# Substitutions in a nanobody against a HotDog ACOT-type protein

The target was a HotDog ACOT-type domain-containing protein from a Gammaproteobacteria bacterium. The site combined a helix tyrosine, a strand bearing hydrophobic side chains, and neighbouring loops, including a stretch near the C terminus.

Target sequence: MNTPTSLPKDRQPTIRVLPMPADTNAAGDVFGGWLMSQVDIAGSIEAHRYTNTRVVTIAVQEFLFLNPVFIGDLVSLYTEIVHVGNTSIRIKIEGYAQRQRGSEETHKVTEAQITYVAIDEERRPCSIKPTINKT

Starting nanobody (VHH): EVQLVESGGGLVQAGESLRLSCAASGSISNIYLMGWYRQPPGKQREGVAAILVNGNINYAESVKGRFAISKANAKNTVYLQMNSLRPEDTAVYYCKVYARSRWYWGQGTQVTVSS

Folding the sequences together gives this model.
């Protein structure tokens, strides 16, 4: 789990972000809750991109904290659709931290799968429709 | 690597029909979305129709009721049936798929509708 790696090749991250000092304890360790929130945001972006519909998080599967995140890390989150149901979509999120804002080694910090449900204006589950508006 | 090959384009008269095909080949697993885009002469590319792996479909308003998208899962092929064609449907039509965490585009097929 603590083995250095590289960013996924041939893919663009859904989110690239720096943790803020307020997101850390006194030793500079980034709170797990911050990482969880970034993972959920990334997953919801991917889900909305393909459904063009409001989505809500209904389940978090296999959320792994693989390596710590520290102040000074550049965090990149990559997303991939892994299942599409009638009203639900499951997204795999992989997170990487590049130490010293990318000047040092890279570690995989998280892997998760999150299920989102498309909802209508009355917050009821609705059928997912594909987007056609953009690339 | 995924390769997309469009076919079925051509020159037709207004009111006639064409059927476009897009066959996906290569390292293809779990194609989640397939769709058709078009680029009219001198204009930007615009979406036409898309189908999700679950069968749900969306159409551009300008083609609803005239065009029908479908797929043959066993052949990794998506089709666009274009009925009641109009001169404004003249464009290069592109297949687009989402697979392996990426979007892939075909090379395009020309559709020309004369009055």
């Amino acid at each position: 789990m603590n083995t250095p790696t590289s960013l996924p090749k041939d893919r663009q991250p859904t989110i690239r972000v720096l943790p803020m000092p307020a997101d850390t304890n006194a030793a500079g360790d980034v709170f797990g809750g911050w990482l969880m929130s970034q993972v959920d945001i990334a997953g919801s972006i991917e889900a909305h991109r393909y459904t063009n519909t409001r989505v809500v998080t209904i389940a978090v599967q296999e959320f792994l904290f693989l390596n710590p995140v520290f102040i000074g890390d550049l965090v990149s989150l990559y997303t991939e659709i892994v299942h599409v149901g009638n009203t639900s979509i499951r997204i795999k999120i992989e997170g990487y931290a590049q130490r010293q804002r990318g000047s040092e080694e890279t570690h995989k910090v998280t892997e998760a799968q999150i299920t989102y449900v498309a909802i209508d204006e009355e917050r009821r589950p609705c059928s997912i429709k594909p987007t056609i508006n953009k690339t | 690597e995924v390769q997309l090959v469009e076919s079925g384009g051509g020159l037709v008269q207004a009111g006639e029909s064409l059927r476009l095909s897009c066959a996906a080949s290569g390292s293809i697993s779990n194609i989640y979305l397939m769709g058709w885009y078009r680029q009219p002469p001198g204009k930007q590319r615009e979406g036409v129709a898309a189908i999700l792996v679950n069968g749900n479909i969306n159409y551009a308003e300008s083609v609803k009721g005239r065009f029908a998208i479908s797929k043959a899962n066993a052949k990794n092929t998506v089709y666009l049936q274009m009925n009641s064609l109009r001169p404004e449907d003249t464009a290069v039509y592109y297949c687009k798929v989402y697979a392996r965490s990426r979007w892939y585009w075909g090379q395009g097929t020309q559709v020309t509708v004369s009055s």

All structures and binding outcomes described here were computed, not measured. Residues are numbered sequentially along each chain, without an antibody scheme, and belong to the nanobody unless marked "target". Each mutant was made from the parent, meaning the best design at that point.

## Mutant 1: Y98F/S101V

In CDR3, Y98 hydrogen-bonded to target E46 and lay against target Y50 and I81, while S101 touched target E80. Predicted affinity decreased, and the parent was kept. The mutant could not be placed reliably on the target. Both substitutions removed a hydroxyl, but the cost could not be traced to either.

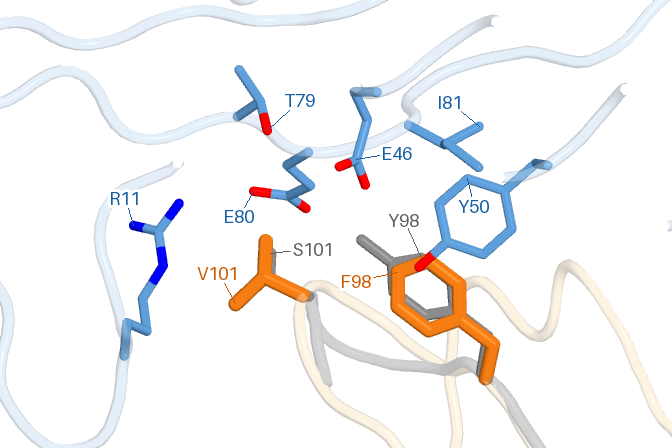
Y98F/S101V near target E46, Y50, E80 and I81, with old side chains gray, new ones orange and target residues blue. Here and below, any dashes link polar atoms that lie close in one sampled model; the description keeps to bonds found in a majority of the models.

## Mutant 2: L52N/Y98M

L52 in CDR2 rested on target I128, K129 and P130, and Y98 spanned target E46, Y50 and I81. The modelled interaction was about as strong as before, so the parent stayed.

N52 reached only target P130. M98 kept the packing but lost the hydrogen bond, and W103 let go of target Y50. New contacts may have compensated: Y32 bonded through its backbone to target Y50 and touched target H83, while Y37 met target I132.

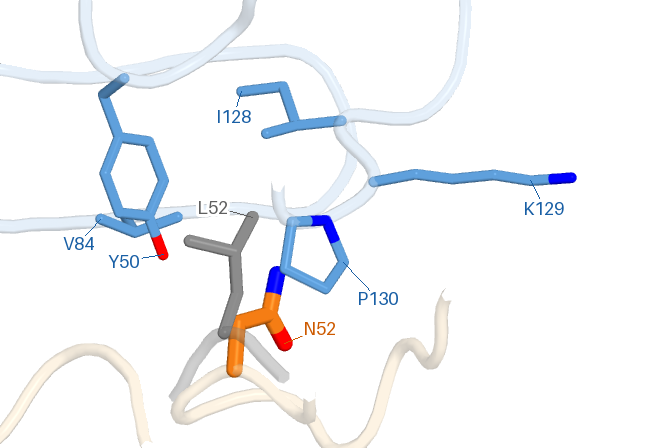
L52N beside target I128, K129 and P130.

## Mutant 3: Y32E/R102F

Y32 in CDR1 covered target I81 and V82 and hydrogen-bonded to the latter's backbone. R102 in CDR3 touched target D10 and bonded to its backbone. The pair was expected to hurt and was dropped. No dependable pose emerged. A carboxylate may have suited the hydrophobic strand poorly, and a phenylalanine side chain could not replace arginine's hydrogen bond.

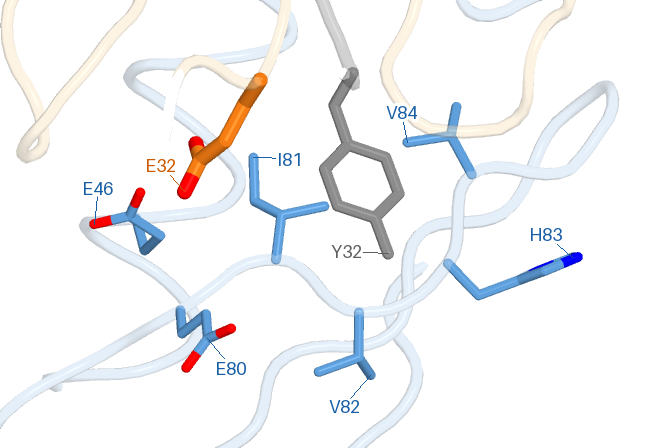
Y32E beside target I81, V82, H83 and V84.

## Mutant 4: N54V

N54 in CDR2 hydrogen-bonded to the backbone of target G85. With valine there, predicted affinity increased, and this mutant became the parent.

V54 sat against target G85. N56 gained a bond to the backbone of target N86, Q44 bonded to target K134, and Y37 reached target I132, although V53 left target V84. A small nonpolar residue apparently fitted here, and the surrounding adjustments may have outweighed the lost bond.

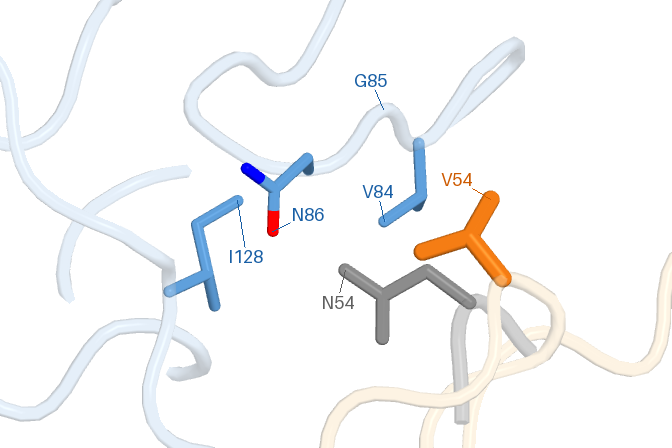
N54V near target V84, G85, N86 and I128.

## Mutant 5: N58A/S101D

N58 in CDR2 contacted target K129, P130 and I132 and bonded to the proline's backbone. S101 only grazed target R11, T79 and E80. The modelled interaction got much weaker, leaving the parent in place. The mutant's position was uncertain. Alanine's inability to replace the amide's hydrogen bond was one plausible cause, and a new negative charge near target E80 was another.

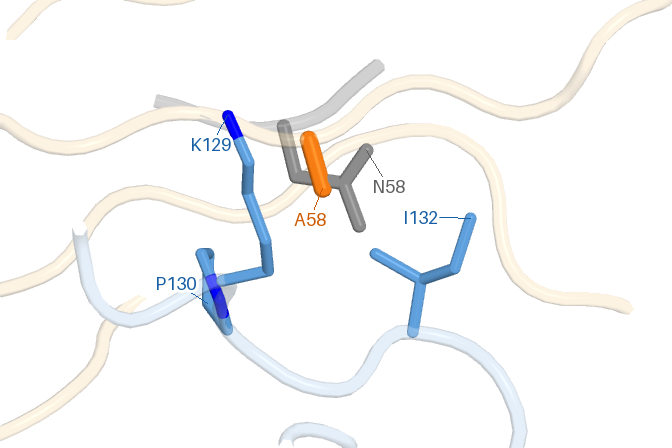
N58A beside target K129, P130 and I132.

## Mutant 6: Y32S/I51R/N58R

Y32 lay along target I81 through V84, I51 in CDR2 brushed target P130, and N58 bonded to that proline's backbone. Predicted affinity decreased sharply, and none of the substitutions was kept. Without a reliable complex, the cause remained open. Serine offered the strand little surface, and the arginines brought bulk and positive charge toward the loop carrying target K129.

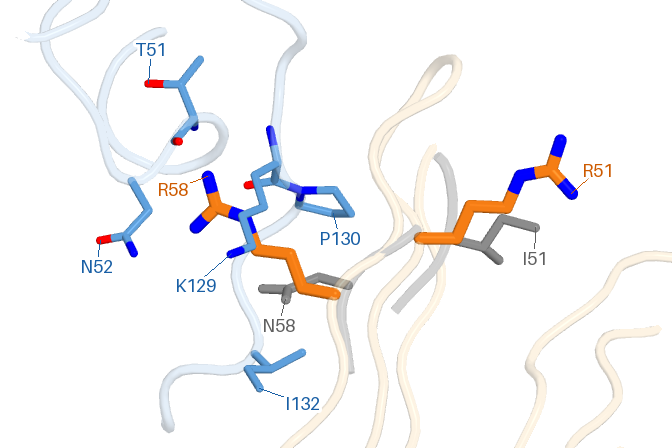
I51R/N58R with target T51, N52, K129, P130 and I132.

## Mutant 7: Y32L/M34R

Y32 still covered the strand and bonded to the backbone of target V82, whereas M34, also in CDR1, had no consistent target contact. These substitutions were expected to help, and both were carried forward.

L32 touched target I81, V82 and V84 without the hydrogen bond, suggesting that hydrophobic packing was sufficient there. R34 made no lasting contact. L52 gained target V84, while L33 lost target P130 and Y37 lost target I132 and N133. These shifts did not clearly explain the gain.

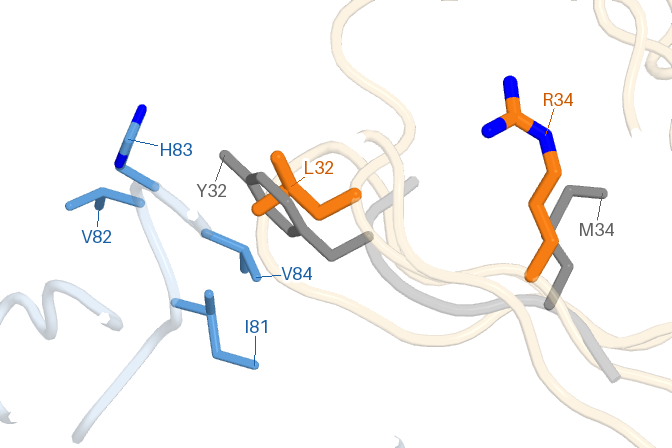
Y32L/M34R with target I81, V82, H83 and V84.

## Mutant 8: L33M/V54N/A99V

L33 in CDR1 skimmed target Y50, I81 and P130, V54 rested on target G85, and A99 in CDR3 had no regular partner. The modelled interaction got stronger, making this the parent.

M33 reached target P130, and V99 remained uninvolved. The restored N54 touched target V84 and bonded to the backbones of target G85 and I128. L32 and L52 traded some strand contacts for target Y50, which also hydrogen-bonded to the L32 backbone. Bridging two target loops may have helped, but the accompanying substitutions left it unclear whether asparagine itself now surpassed valine.

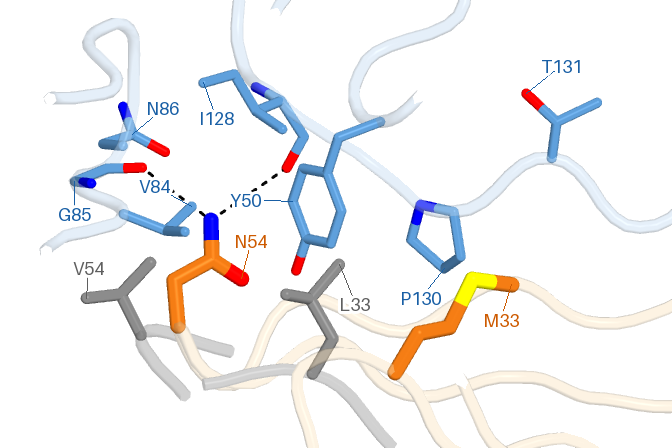
L33M/V54N near target V84, G85, I128 and P130.

## Mutant 9: I51V/L52V/N56H

I51 scarcely met target P130, while L52 contacted target Y50 and I128 through P130. N56 touched target K129 and hydrogen-bonded to target N86 and the backbone of target I128. A large decrease in predicted affinity followed, and the parent was retained.

V51 remained peripheral. The shorter V52 no longer reached target I128, and H56 lost its bond to that residue, though it kept its other partners and added target S127. Releasing target I128 at both positions was a likely cause.

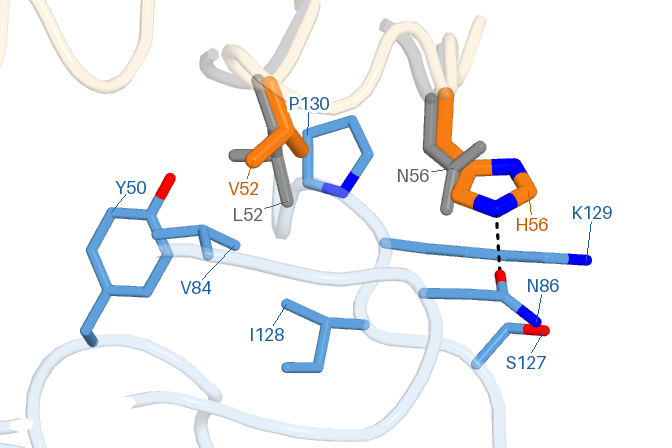
L52V/N56H near target N86, S127, I128, K129 and P130.

## Mutant 10: L32M/I51V/Y98K

L32 contacted target Y50 and I81, I51 lay at the edge of target P130, and Y98 leaned on target Y50. Predicted affinity increased, and all three substitutions entered the parent.

M32 and V51 reproduced the old contacts, while K98 only brushed target Y50. The V53 backbone gained a hydrogen bond to target Y50, and K96 gained one to the backbone of target T135, although S101 lost one to target E46. The benefit may therefore have been indirect.

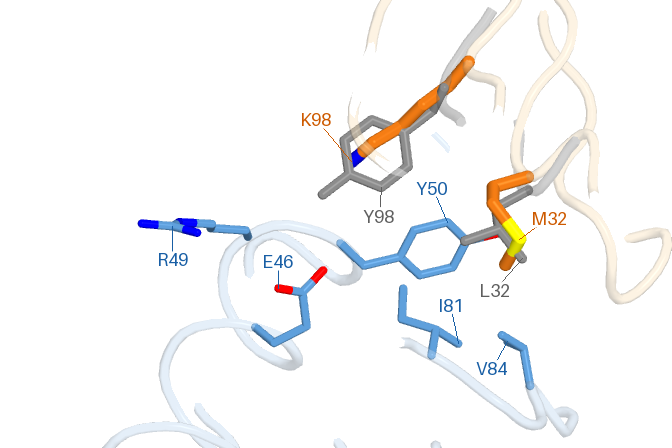
L32M/Y98K near target E46, Y50 and I81.

## Mutant 11: N30L/N54Y/I57N

N54 bridged target G85 and I128. N30 in CDR1 lightly touched target E80, as I57 in CDR2 did target K129 and P130. The combination was expected to hurt badly and was discarded. It gave no trustworthy pose. A tyrosine ring may have been too large for a space that had accepted asparagine and valine, though the other substitutions could have contributed.

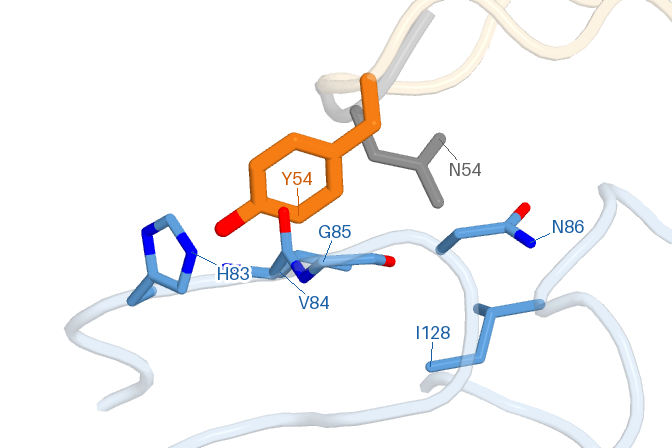
N54Y near target V84, G85, N86 and I128.

## Mutant 12: V51S/N54W/I57W

V51 and I57 were marginal neighbours of target P130, and N54 held its backbone bonds beside target V84. The modelled interaction became far weaker, so the parent stood. The new contacts could not be established. Crowding at position 54 again fitted the result, as did a change in CDR2 shape caused by the flanking substitutions.

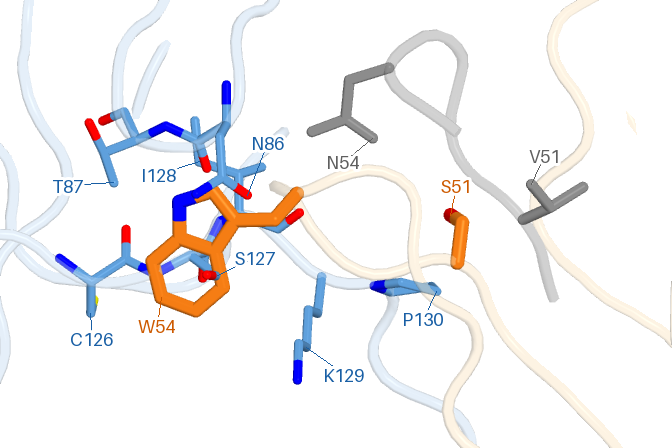
V51S/N54W with target N86, S127, I128 and P130.

## Mutant 13: V53F/K98Y/R100Y

V53 touched target V84 and bonded through its backbone to target Y50. K98 grazed that tyrosine, and R100 sat near the similarly charged target R11. Predicted affinity decreased greatly, and the mutant was set aside. No convincing complex formed in the model. Since earlier parents had accommodated Y98, the added rings at 53 or 100 were likelier causes, and any relief of charge repulsion was evidently insufficient.

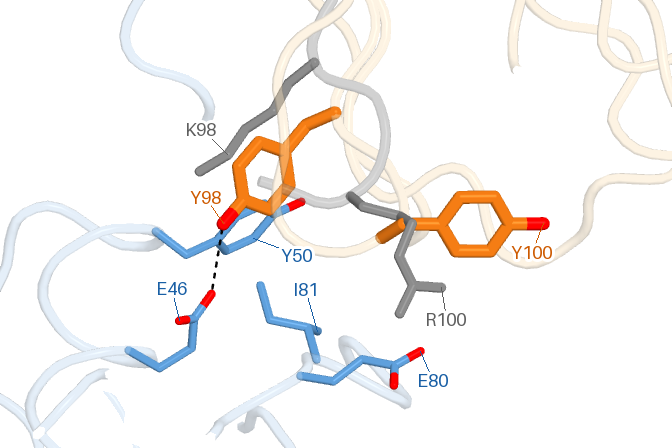
K98Y/R100Y with target E46, Y50, E80 and I81.

## Mutant 14: L52M/N58M

L52 lay between target Y50 and target I128 through P130. N58 bonded to the backbone of target P130 and touched target I132. With both methionines, the modelled interaction got much weaker, and neither was kept. The pose was unresolved. Like alanine and arginine earlier, methionine removed the short amide at 58, a plausible shared cause that was never tested alone.

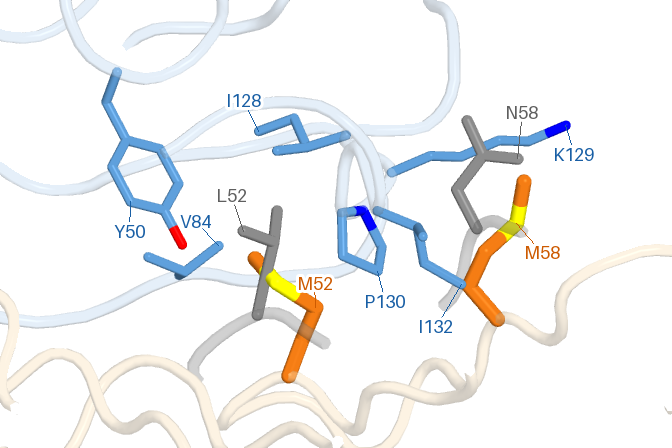
L52M/N58M near target Y50, I128, P130 and I132.

## Mutant 15: L52N/N54T

L52 and N54 both engaged target I128, through packing and a hydrogen bond respectively, and N54 also bonded to target G85. The pair was expected to hurt severely, so the parent continued. The mutant had no well-defined placement. Because L52N had been tolerated in mutant 2, the loss may have reflected threonine, the altered parent, or the disturbance of both neighbours at once.

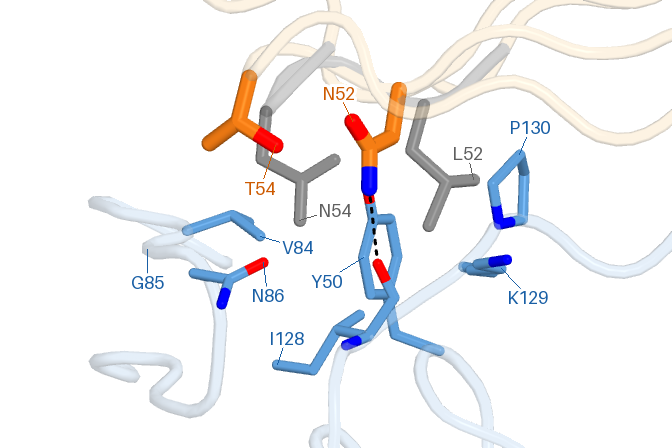
L52N/N54T near target Y50, G85, I128 and P130.

## Mutant 16: M32L/W103Y

M32 rested on target Y50 and I81, with a backbone bond to the tyrosine. W103 in CDR3 no longer had a persistent target contact. Predicted affinity increased, and both substitutions were kept.

L32 preserved the methionine's contacts, and Y103 found no steady partner. K98 settled against target Y50, while V53 lost its bond to it. These small changes offered no clear explanation.

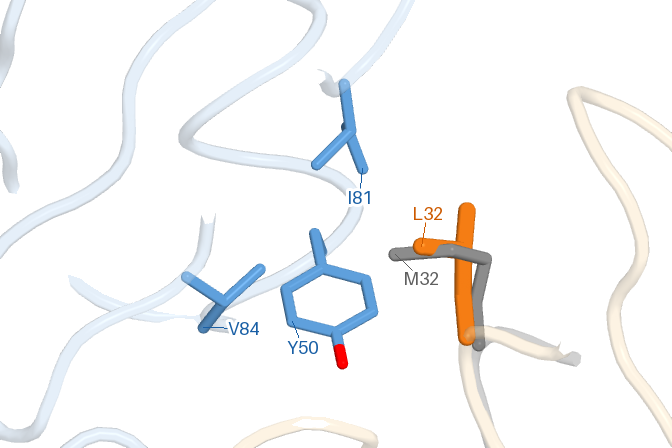
M32L beside target Y50, I81 and V84.

## The resulting design

Mutant 16 was the best overall, with a confidently modelled interface and a predicted affinity far above that of the start. Its net substitutions were Y32L/L33M/M34R/I51V/Y98K/A99V/W103Y.

Final sequence: EVQLVESGGGLVQAGESLRLSCAASGSISNILMRGWYRQPPGKQREGVAAVLVNGNINYAESVKGRFAISKANAKNTVYLQMNSLRPEDTAVYYCKVKVRSRYYWGQGTQVTVSS

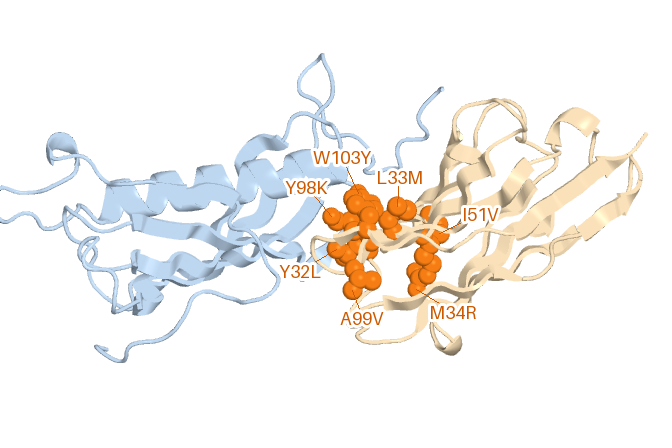
The whole final complex, with the target pale blue, the nanobody pale orange and side chains that differ from the start as orange spheres.

## What this target wants from a binder

The predictions favored an interface carried largely by CDR2. Leucine at 52 spanned target Y50 and the loop around target P130, supported by the small nonpolar A50 and V53. Asparagines at 54, 56 and 58 offered short amides to the backbones of target G85, I128 and P130. Valine also suited 54 in an earlier parent, in the only substitution tested alone.

At 32, the models favored leucine or methionine against target Y50 and I81, where the hydrogen bond came from the nanobody's backbone and needed no polar side chain. Position 98 accepted tyrosine, methionine or lysine beside target Y50, depending on context.

The warnings all came from combined substitutions and were therefore tentative. The predictions argued against glutamate or serine at 32, large aromatic rings at 53 or 54, replacing N58, and giving up both packing and hydrogen bonding at target I128.